# Designing a minibinder against RatA

The target is the ribosome association toxin RatA from Alphaproteobacteria, and the sequence used here may be one domain of it.

Target sequence: MPKSHQKKNLAYNAVDLFDIVIDIEKYSDFIPWCSKSKIISKKRNKIIADLVISYKFINETFRSYVDYDKKKLSIYINYTEGPLKSLITSWKFNKITNKKTEVIFDIEIKFKFWVFNNLLKKFFSQIEKKMINAFEKRAKEILSKNS

Starting binder: MEELLERVFEALAERIRRKATSREENREARRALAFIMFDFSLVSRIFGEDFDDDDVRDILDDLDDDN

Computed backbone of the complex, before any changes:
Amino acid sequence: MPKSHQKKNLAYNAVDLFDIVIDIEKYSDFIPWCSKSKIISKKRNKIIADLVISYKFINETFRSYVDYDKKKLSIYINYTEGPLKSLITSWKFNKITNKKTEVIFDIEIKFKFWVFNNLLKKFFSQIEKKMINAFEKRAKEILSKNS
Amino acid sequence: MEELLERVFEALAERIRRKATSREENREARRALAFIMFDFSLVSRIFGEDFDDDDVRDILDDLDDDN
């Protein structure tokens, strides 16, 4: 089952990064193929929002069930509505300094049908390798400049 | 980068269209692909990650090997 766990240090304030991710209404302004992003309900620490992803024959609406904690700077988003068995992301923003944050991003996709399992597993594996390699490459570049 | 990622997603979309044998299978694949497109776009905006021509070539080669 595809799972991804990414951890990266970004040169930005933790609250500012949290605010970008939680501002779901703005997603259609800057995310390619996201044609609509609309808040349906917003109560306390819970948001329900609809996102539409459109590209060629793809036209899919995702209802996002968001549970966030502004004190811990964490966001948990469940997109699971069939036929997928699970479609979940989570974010955590750990302050290092006022201008440096450790960002933790987790994604889980569980399929109901096996027909596309190998195709999407191969694709997902390539993407995970790139994310890990890019993080290691960027950290190495930073450390070599400091010497 | 958007143009390079679109080449990958188009190749995936074509493979999905050919393989799906039921409405449910087609919907699952479309939802998974749409989510991946959304997720990588959001992550690349936040993390500043980038694909290059070699990355796209590797992915397309893997798709071709999946006959």
């Amino acid at each position: 089952m595809p799972k991804s766990h990414q951890k990266k240090n970004l040169a930005y304030n933790a609250v500012d990064l949290f605010d970008i991710v939680i501002d779901i209404e703005k997603y259609s302004d800057f995310i390619p193929w996201c044609s609509k992003s609309k808040i349906i309900s917003k109560k306390r620490n819970k948001i329900i929002a609809d996102l539409v992803i459109s590209y060629k024959f793809i036209n899919e609406t995702f209802r996002s069930y968001v549970d966030y904690d502004k004190k811990k700077l964490s966001i948990y988003i469940n997109y699971t509505e069939g036929p997928l068995k699970s479609l979940i992301t989570s974010w955590k923003f750990n302050k290092i300094t006022n201008k440096k944050t450790e960002v933790i991003f987790d994604i889980e996709i569980k399929f109901k049908f096996w027909v596309f399992n190998n195709l999407l597993k191969k694709f997902f594996s390539q993407i995970e390798k790139k994310m890990i390699n890019a993080f290691e490459k960027r950290a190495k570049e930073i450390l070599s400049k400091n010497s | 980068m958007e143009e390079l990622l679109e080449r990958v997603f188009e190749a995936l979309a074509e493979r999905i269209r050919r393989k799906a044998t039921s409405r449910e299978e087609n919907r699952e694949a479309r939802r998974a692909l749409a989510f991946i497109m959304f997720d990588f776009s959001l992550v690349s905006r936040i993390f500043g990650e980038d694909f290059d021509d070699d990355d796209v070539r590797d992915i397309l080669d893997d798709l071709d090997d999946d006959n």

The site is a largely hydrophobic groove formed by the target's strands, helices and loops, with Trp33, Phe62, Trp91 and Phe123 among its aromatic residues. The 67-residue binder has three helices. The second lies along the groove, flanked by the other two. All structures and binding effects described here are computed, and none is measured.

Each trial is made on the best design so far, called the baseline, and compared with it. Substitutions always refer to the binder.

## The central helix and its flanks

Trial 1, R31N + R45A, leaves predicted affinity essentially unchanged. Binder Asn31 replaces arginine's salt bridge to target Glu60 with a hydrogen bond, and loses the bond to the Thr61 backbone. Binder Ala45 still touches target Phe30 but no longer hydrogen-bonds to its backbone. Neither arginine seems indispensable, and the starting design remains the baseline.

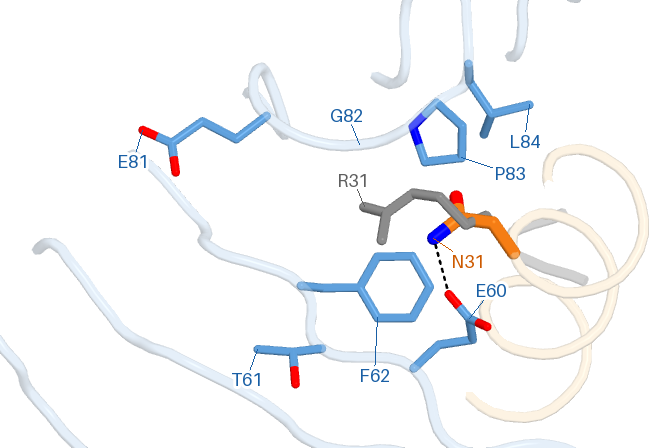
R31N near target Glu60, Thr61 and Phe62, with the old side chain in gray, the new one in orange and target residues in blue. These views use one predicted model apiece and draw its polar contacts as dashes; the discussion ignores those that don't recur across predictions.

In trial 2, R15A + A29G + A34N, the binder is predicted to bind more weakly. No reliable pose emerges, so only the old contacts offer clues. Binder Ala34 fits against target Ile53, Glu60 and Phe62, where asparagine may be too bulky and polar. The other substitutions trim side chains that touch target Leu119 and Phe116, and glycine may also loosen the helix.

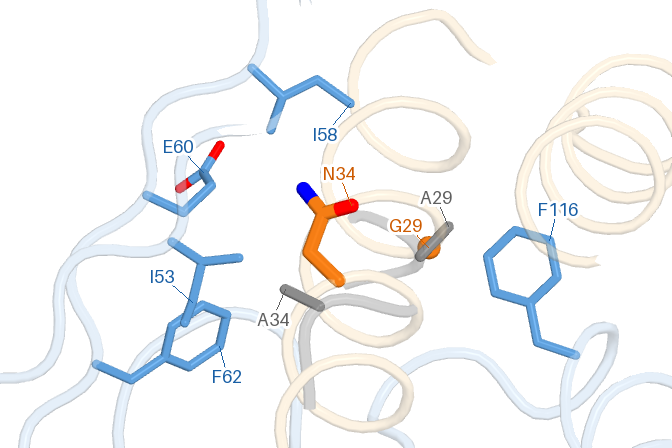
A34N and A29G, with target Ile53, Glu60, Phe62 and Phe116.

Trial 3 makes F35A + I46M + L63K, and predicted affinity decreases. The variant cannot be placed with confidence. In the baseline, binder Phe35 fills a pocket lined by target Phe62, Tyr79, Leu87 and Ile107, which alanine would probably leave underfilled. Binder Met46 also changes the shape presented to target Trp91, while Lys63 puts a charge beside target Leu119.

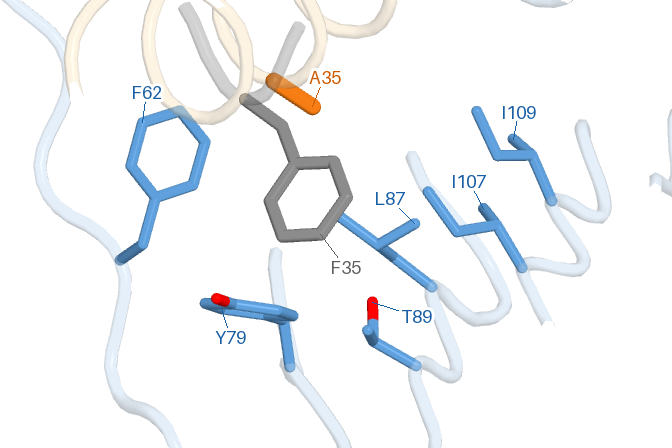
F35A among target Phe62, Tyr79, Leu87 and Ile107.

For trial 4, R30L + F35L + F40D, the predicted effect is negative, and the pose is uncertain. Binder Phe40 normally rests on target Phe123 and Ile127, an oily surface that offers aspartate little compensation for shedding water. Binder Leu30 cannot keep the salt bridge to target Glu60, and Leu35 is smaller than the ring it replaces. Their separate effects cannot be told apart here.

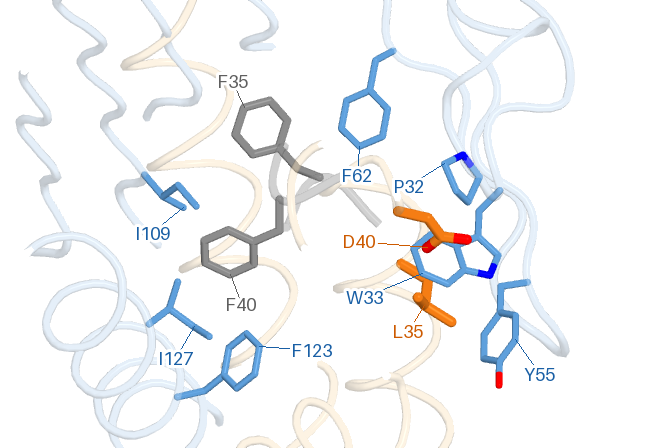
F35L and F40D laid onto the earlier design's pose, with target Phe62, Phe123 and Ile127.

With R27P + R45E + I59R, trial 5 is predicted to bind more weakly. Its placement is also unresolved. Proline at binder position 27, next to target Pro83, lacks a backbone hydrogen-bond donor and may distort the central helix. Binder Glu45 would bring a negative charge to target Phe30, and Arg59 replaces a compact hydrophobic contact with target Gln126.

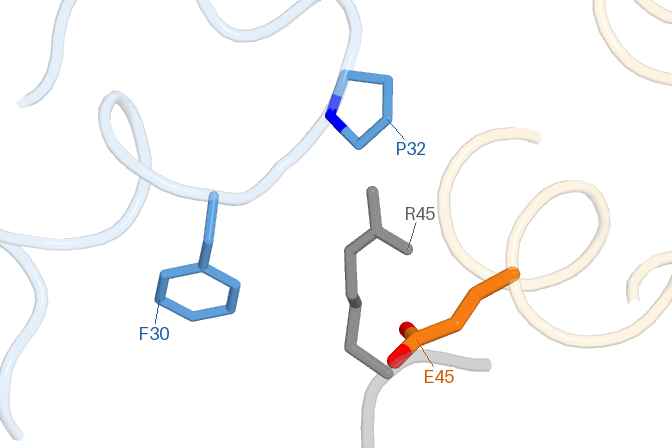
R45E laid onto the earlier design's pose, beside target Phe30 and Pro32.

Trial 6 introduces A13V + I16E + A20K, and predicted affinity decreases. There is no dependable pose to inspect. Binder Ile16 and Ala20 both lie against target Phe116, so two charged replacements plausibly spoil a nonpolar patch. Binder Val13 adds bulk beside target Phe57. None of the substitutions so far is carried forward.

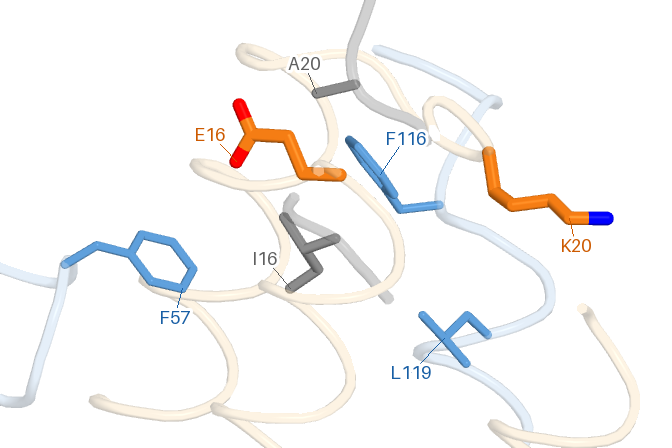
I16E and A20K laid onto the earlier design's pose, near target Phe116 and Leu119.

## The lining of the groove

In trial 7, D39N + R45I, predicted affinity increases. Binder Asp39 sits against target Phe105 and Ile107, and asparagine keeps the Ile107 contact without carrying a charge into these hydrophobic surroundings. Binder Ile45 gives up arginine's backbone hydrogen bond but touches both Phe30 and Ile31 of the target. Either change could explain the gain, and both enter the baseline.

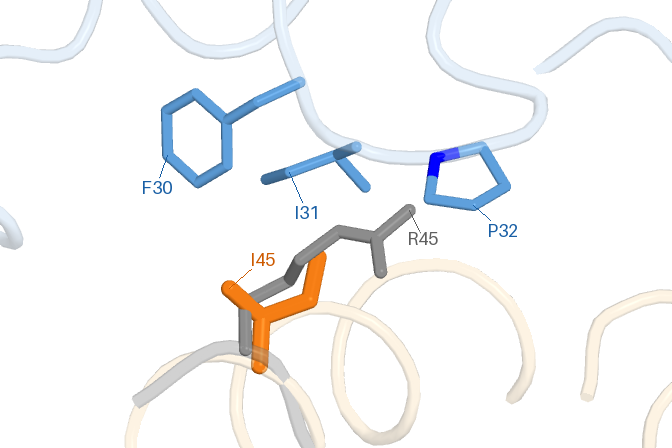
R45I against target Phe30, Ile31 and Pro32.

The predicted effect of trial 8, E10I + F35W + F38P, is strongly negative. No trustworthy pose is found. Binder Phe38 nestles among target Tyr27, Ile31, Leu51 and Ile53, and proline would remove that ring while probably kinking the helix. Binder Trp35 may overfill the pocket at target Phe62, and Ile10 cannot form the salt bridge to target Lys56. The baseline stands.

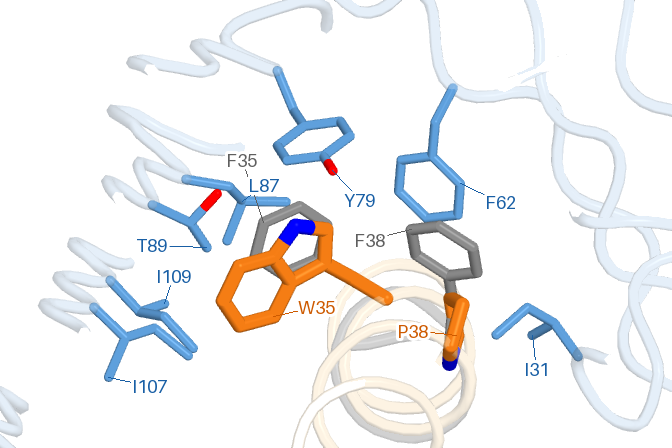
F35W and F38P, with target Ile31, Phe62, Tyr79 and Leu87.

Trial 9, L42W + L63Y, is predicted to bind more weakly. Binder Leu42 fits among target Tyr27, Phe30, Ile31 and Trp91. Tryptophan keeps Tyr27 and reaches Val21 but loses the rest, suggesting a poor match to the space. Binder Tyr63 meets target Leu119 more fully than leucine does, yet the pair is not kept.

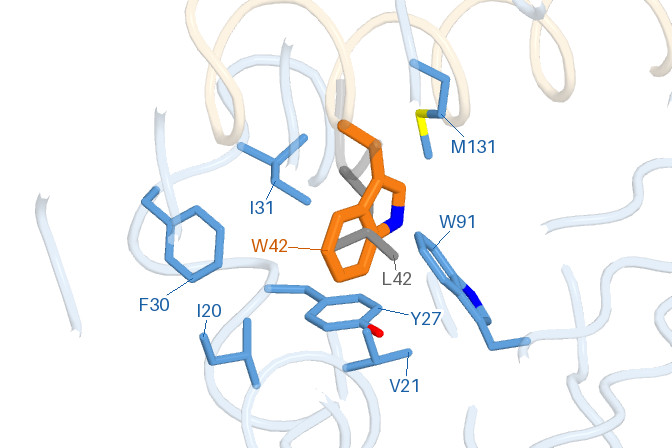
L42W among target Val21, Tyr27, Phe30, Ile31 and Trp91.

V8I + I16L + F35L, in trial 10, increases predicted affinity and gives the next baseline. Binder Ile8 rests on target Phe123, which valine only grazes. Binder Leu16 adds target Leu120 to its contacts with Phe116 and Leu119. Binder Leu35 keeps target Phe62, Tyr79 and Leu87 but loses Ile107 and Ile109. The gain may therefore come from the first helix. Leucine is at least tolerated at position 35 here, which points toward F40D or R30L as the difficulty in trial 4.

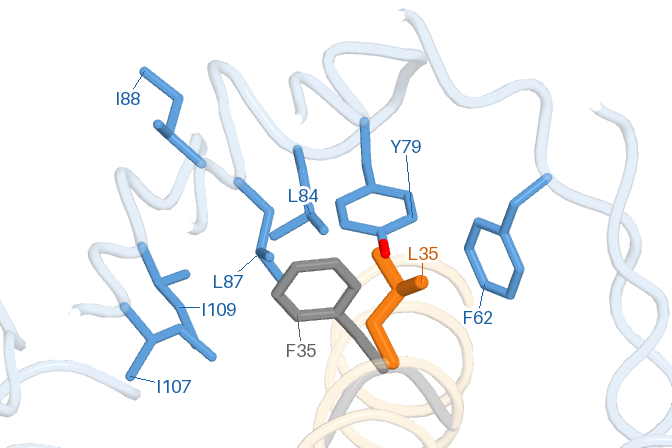
F35L, with target Phe62, Tyr79, Leu87, Ile107 and Ile109.

## The rim and the end of the central helix

Trial 11 combines E10D + S41T + E49V, and the predicted effect is positive. Binder Asp10 preserves the hydrogen bond to target Tyr55 and the salt bridge to Lys56. Where serine makes only glancing contact, binder Thr41 settles against target Ile31 and Trp33 and hydrogen-bonds to the latter. Binder Val49 keeps target Met131 and trades a salt bridge to Lys8 for contact with Ala134. Closer packing seems to outweigh the lost charge pair, and all three are adopted.

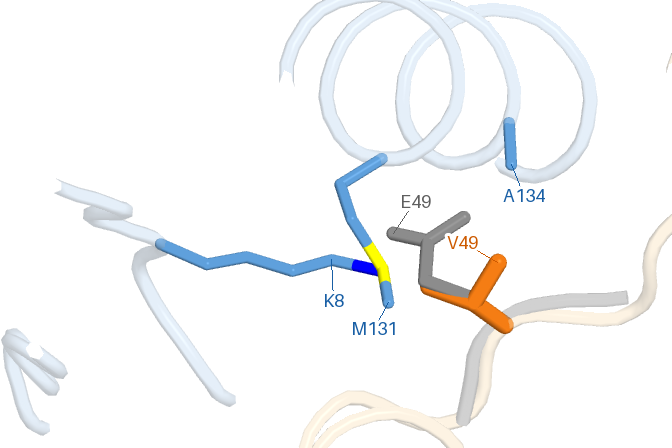
E49V near target Lys8, Met131 and Ala134.

In trial 12, L16A + N39S + I46T, predicted affinity decreases sharply. Binder Ala16 retains target Phe116 but cannot reach Leu119 or Leu120. Binder Thr46 keeps target Trp91 while losing Ile20 and Val21. Position 39 makes only slight contact before and after. Stripping hydrophobic contact from two separate patches is the likeliest cause, and the baseline is unchanged.

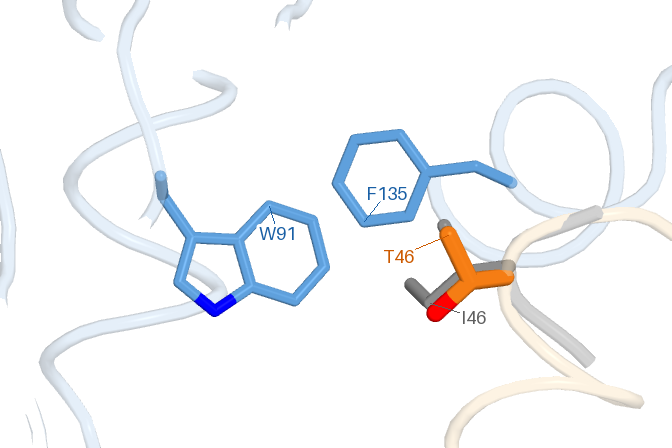
I46T, with the old binder laid onto the new pose, beside target Trp91 and Phe135.

Trial 13 makes L5Q + F9M + F47A and is predicted to bind more weakly. Binder Leu5 and Phe9 both cover target Trp33. Glutamine hardly reaches it, and methionine contacts target Phe123 instead. Binder Ala47 keeps its backbone hydrogen bond to target Lys8 but loses Gln6 and Val103. Uncovering these surfaces probably accounts for the loss, and the substitutions are dropped.

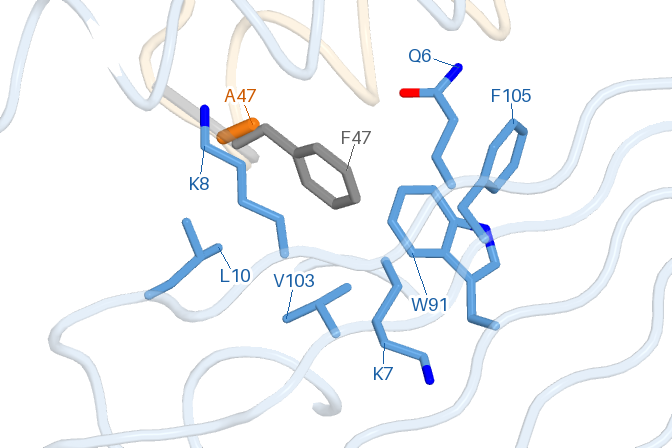
F47A beside target Gln6, Lys8 and Val103.

With D10S + L12I + D55E, the predicted effect in trial 14 is negative. Binder Ser10 has a hydrogen bond to target Lys56 in place of the salt bridge, and loses Tyr55. Binder Ile12 keeps target Phe123 but not Leu119, so even an isomer can change the fit. Binder Glu55 preserves the salt bridge to target Lys130, making it the least obvious cause. The baseline stays.

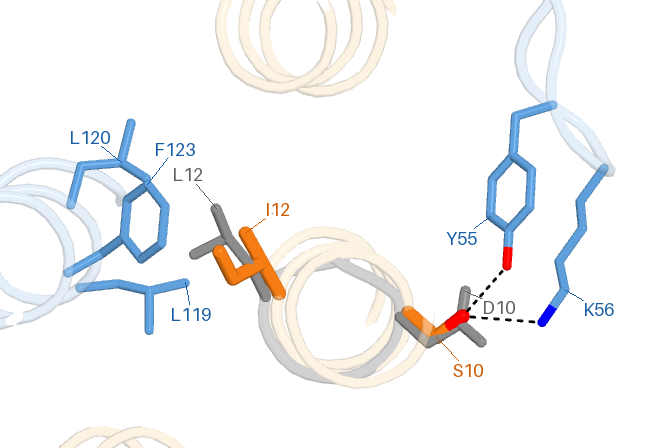
L12I and D10S, with target Tyr55, Lys56, Leu119 and Phe123.

Trial 15, F40V + F47Y + D62E, is predicted to bind more tightly. Binder Tyr47 keeps the ring's contacts, adds target Met131 and hydrogen-bonds to the backbone of Gln6 and Val103, an opportunity that suits tyrosine's hydroxyl. The longer binder Glu62 reaches target Lys122 as well as Gln126. Binder Val40 retains only target Ile127, so the gain more plausibly comes from the other two. All three are carried forward.

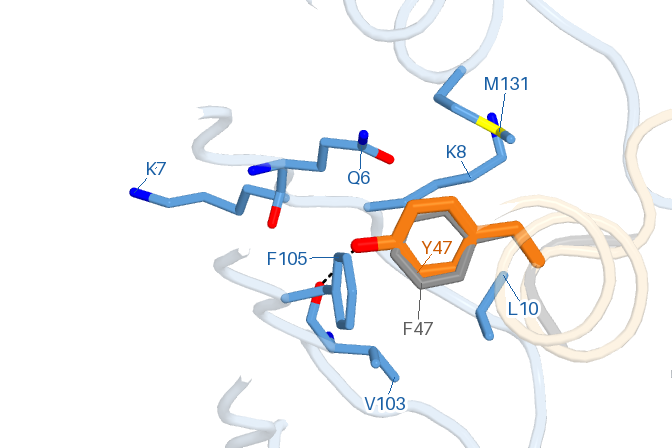
F47Y with target Gln6, Lys8, Val103 and Met131.

For trial 16, A29G + G48M, predicted affinity decreases greatly. Binder Gly29 all but loses alanine's contact with target Phe116. In the loop after the central helix, binder Gly48 forms a backbone hydrogen bond with target Lys137. Methionine loses this bond and touches target Tyr12 instead. The turn may need glycine's flexibility, although A29G also appears in the weaker trial 2 variant and may share responsibility. Neither is kept.

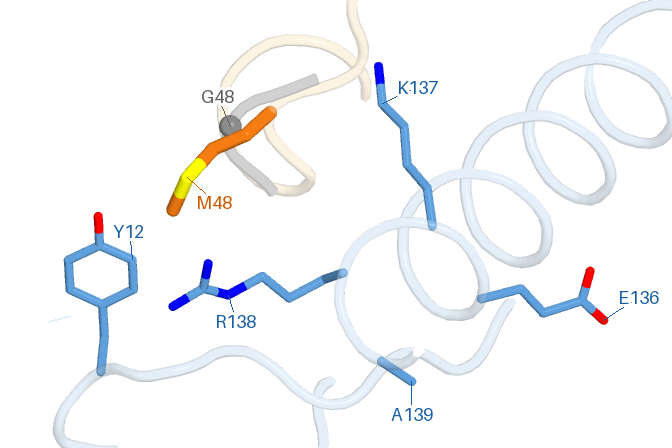
G48M near target Tyr12, Lys137 and Arg138.

## The whole interface

The best design comes from trial 15. It is predicted to bind far more tightly than the starting design, and its modelled interface is confident.

Final binder: MEELLERIFDALAERLRRKATSREENREARRALALIMFNVTLVSIIYGVDFDDDDVRDILDELDDDN

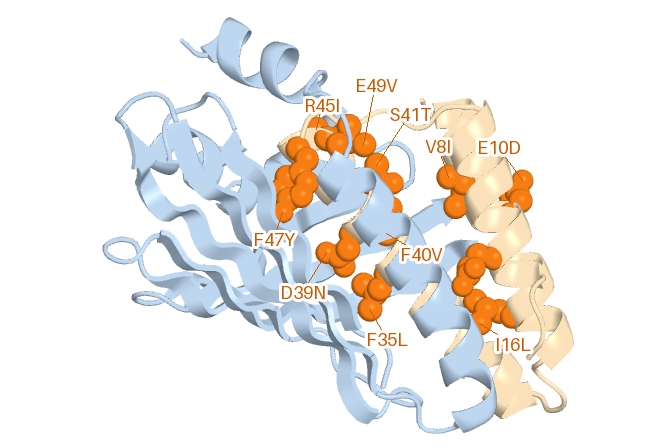
The whole final complex, with the target in pale blue, the binder in pale orange and side chains that differ from the start as orange spheres.

Every trial changes several residues, so preferences at single positions remain inferences. The predictions favor an intact central helix with hydrophobic side chains sized to the groove. On the binder, that means leucine at 35 facing target Phe62 and Tyr79, phenylalanine at 38 and leucine at 42 facing Tyr27 and Ile31, and isoleucine at 46 facing Trp91. Position 39 is favored uncharged, and positions 40, 45 and 49 nonpolar. On the first helix, binder Leu5 and Phe9 cover target Trp33, while Ile8, Leu12 and Leu16 cover the stretch from target Phe116 to Phe123.

The favored polar groups have specific partners: binder Asp10 with target Tyr55 and Lys56, Thr41 with target Trp33, and Tyr47 with the backbone of target Gln6 and Val103. Binder Ala29, Ala34 and Gly48 appear best left alone. The predictions argue against proline or glycine within the central helix, charges on nonpolar patches, tryptophan at positions 35 and 42, and cutting the large hydrophobic anchors down to alanine.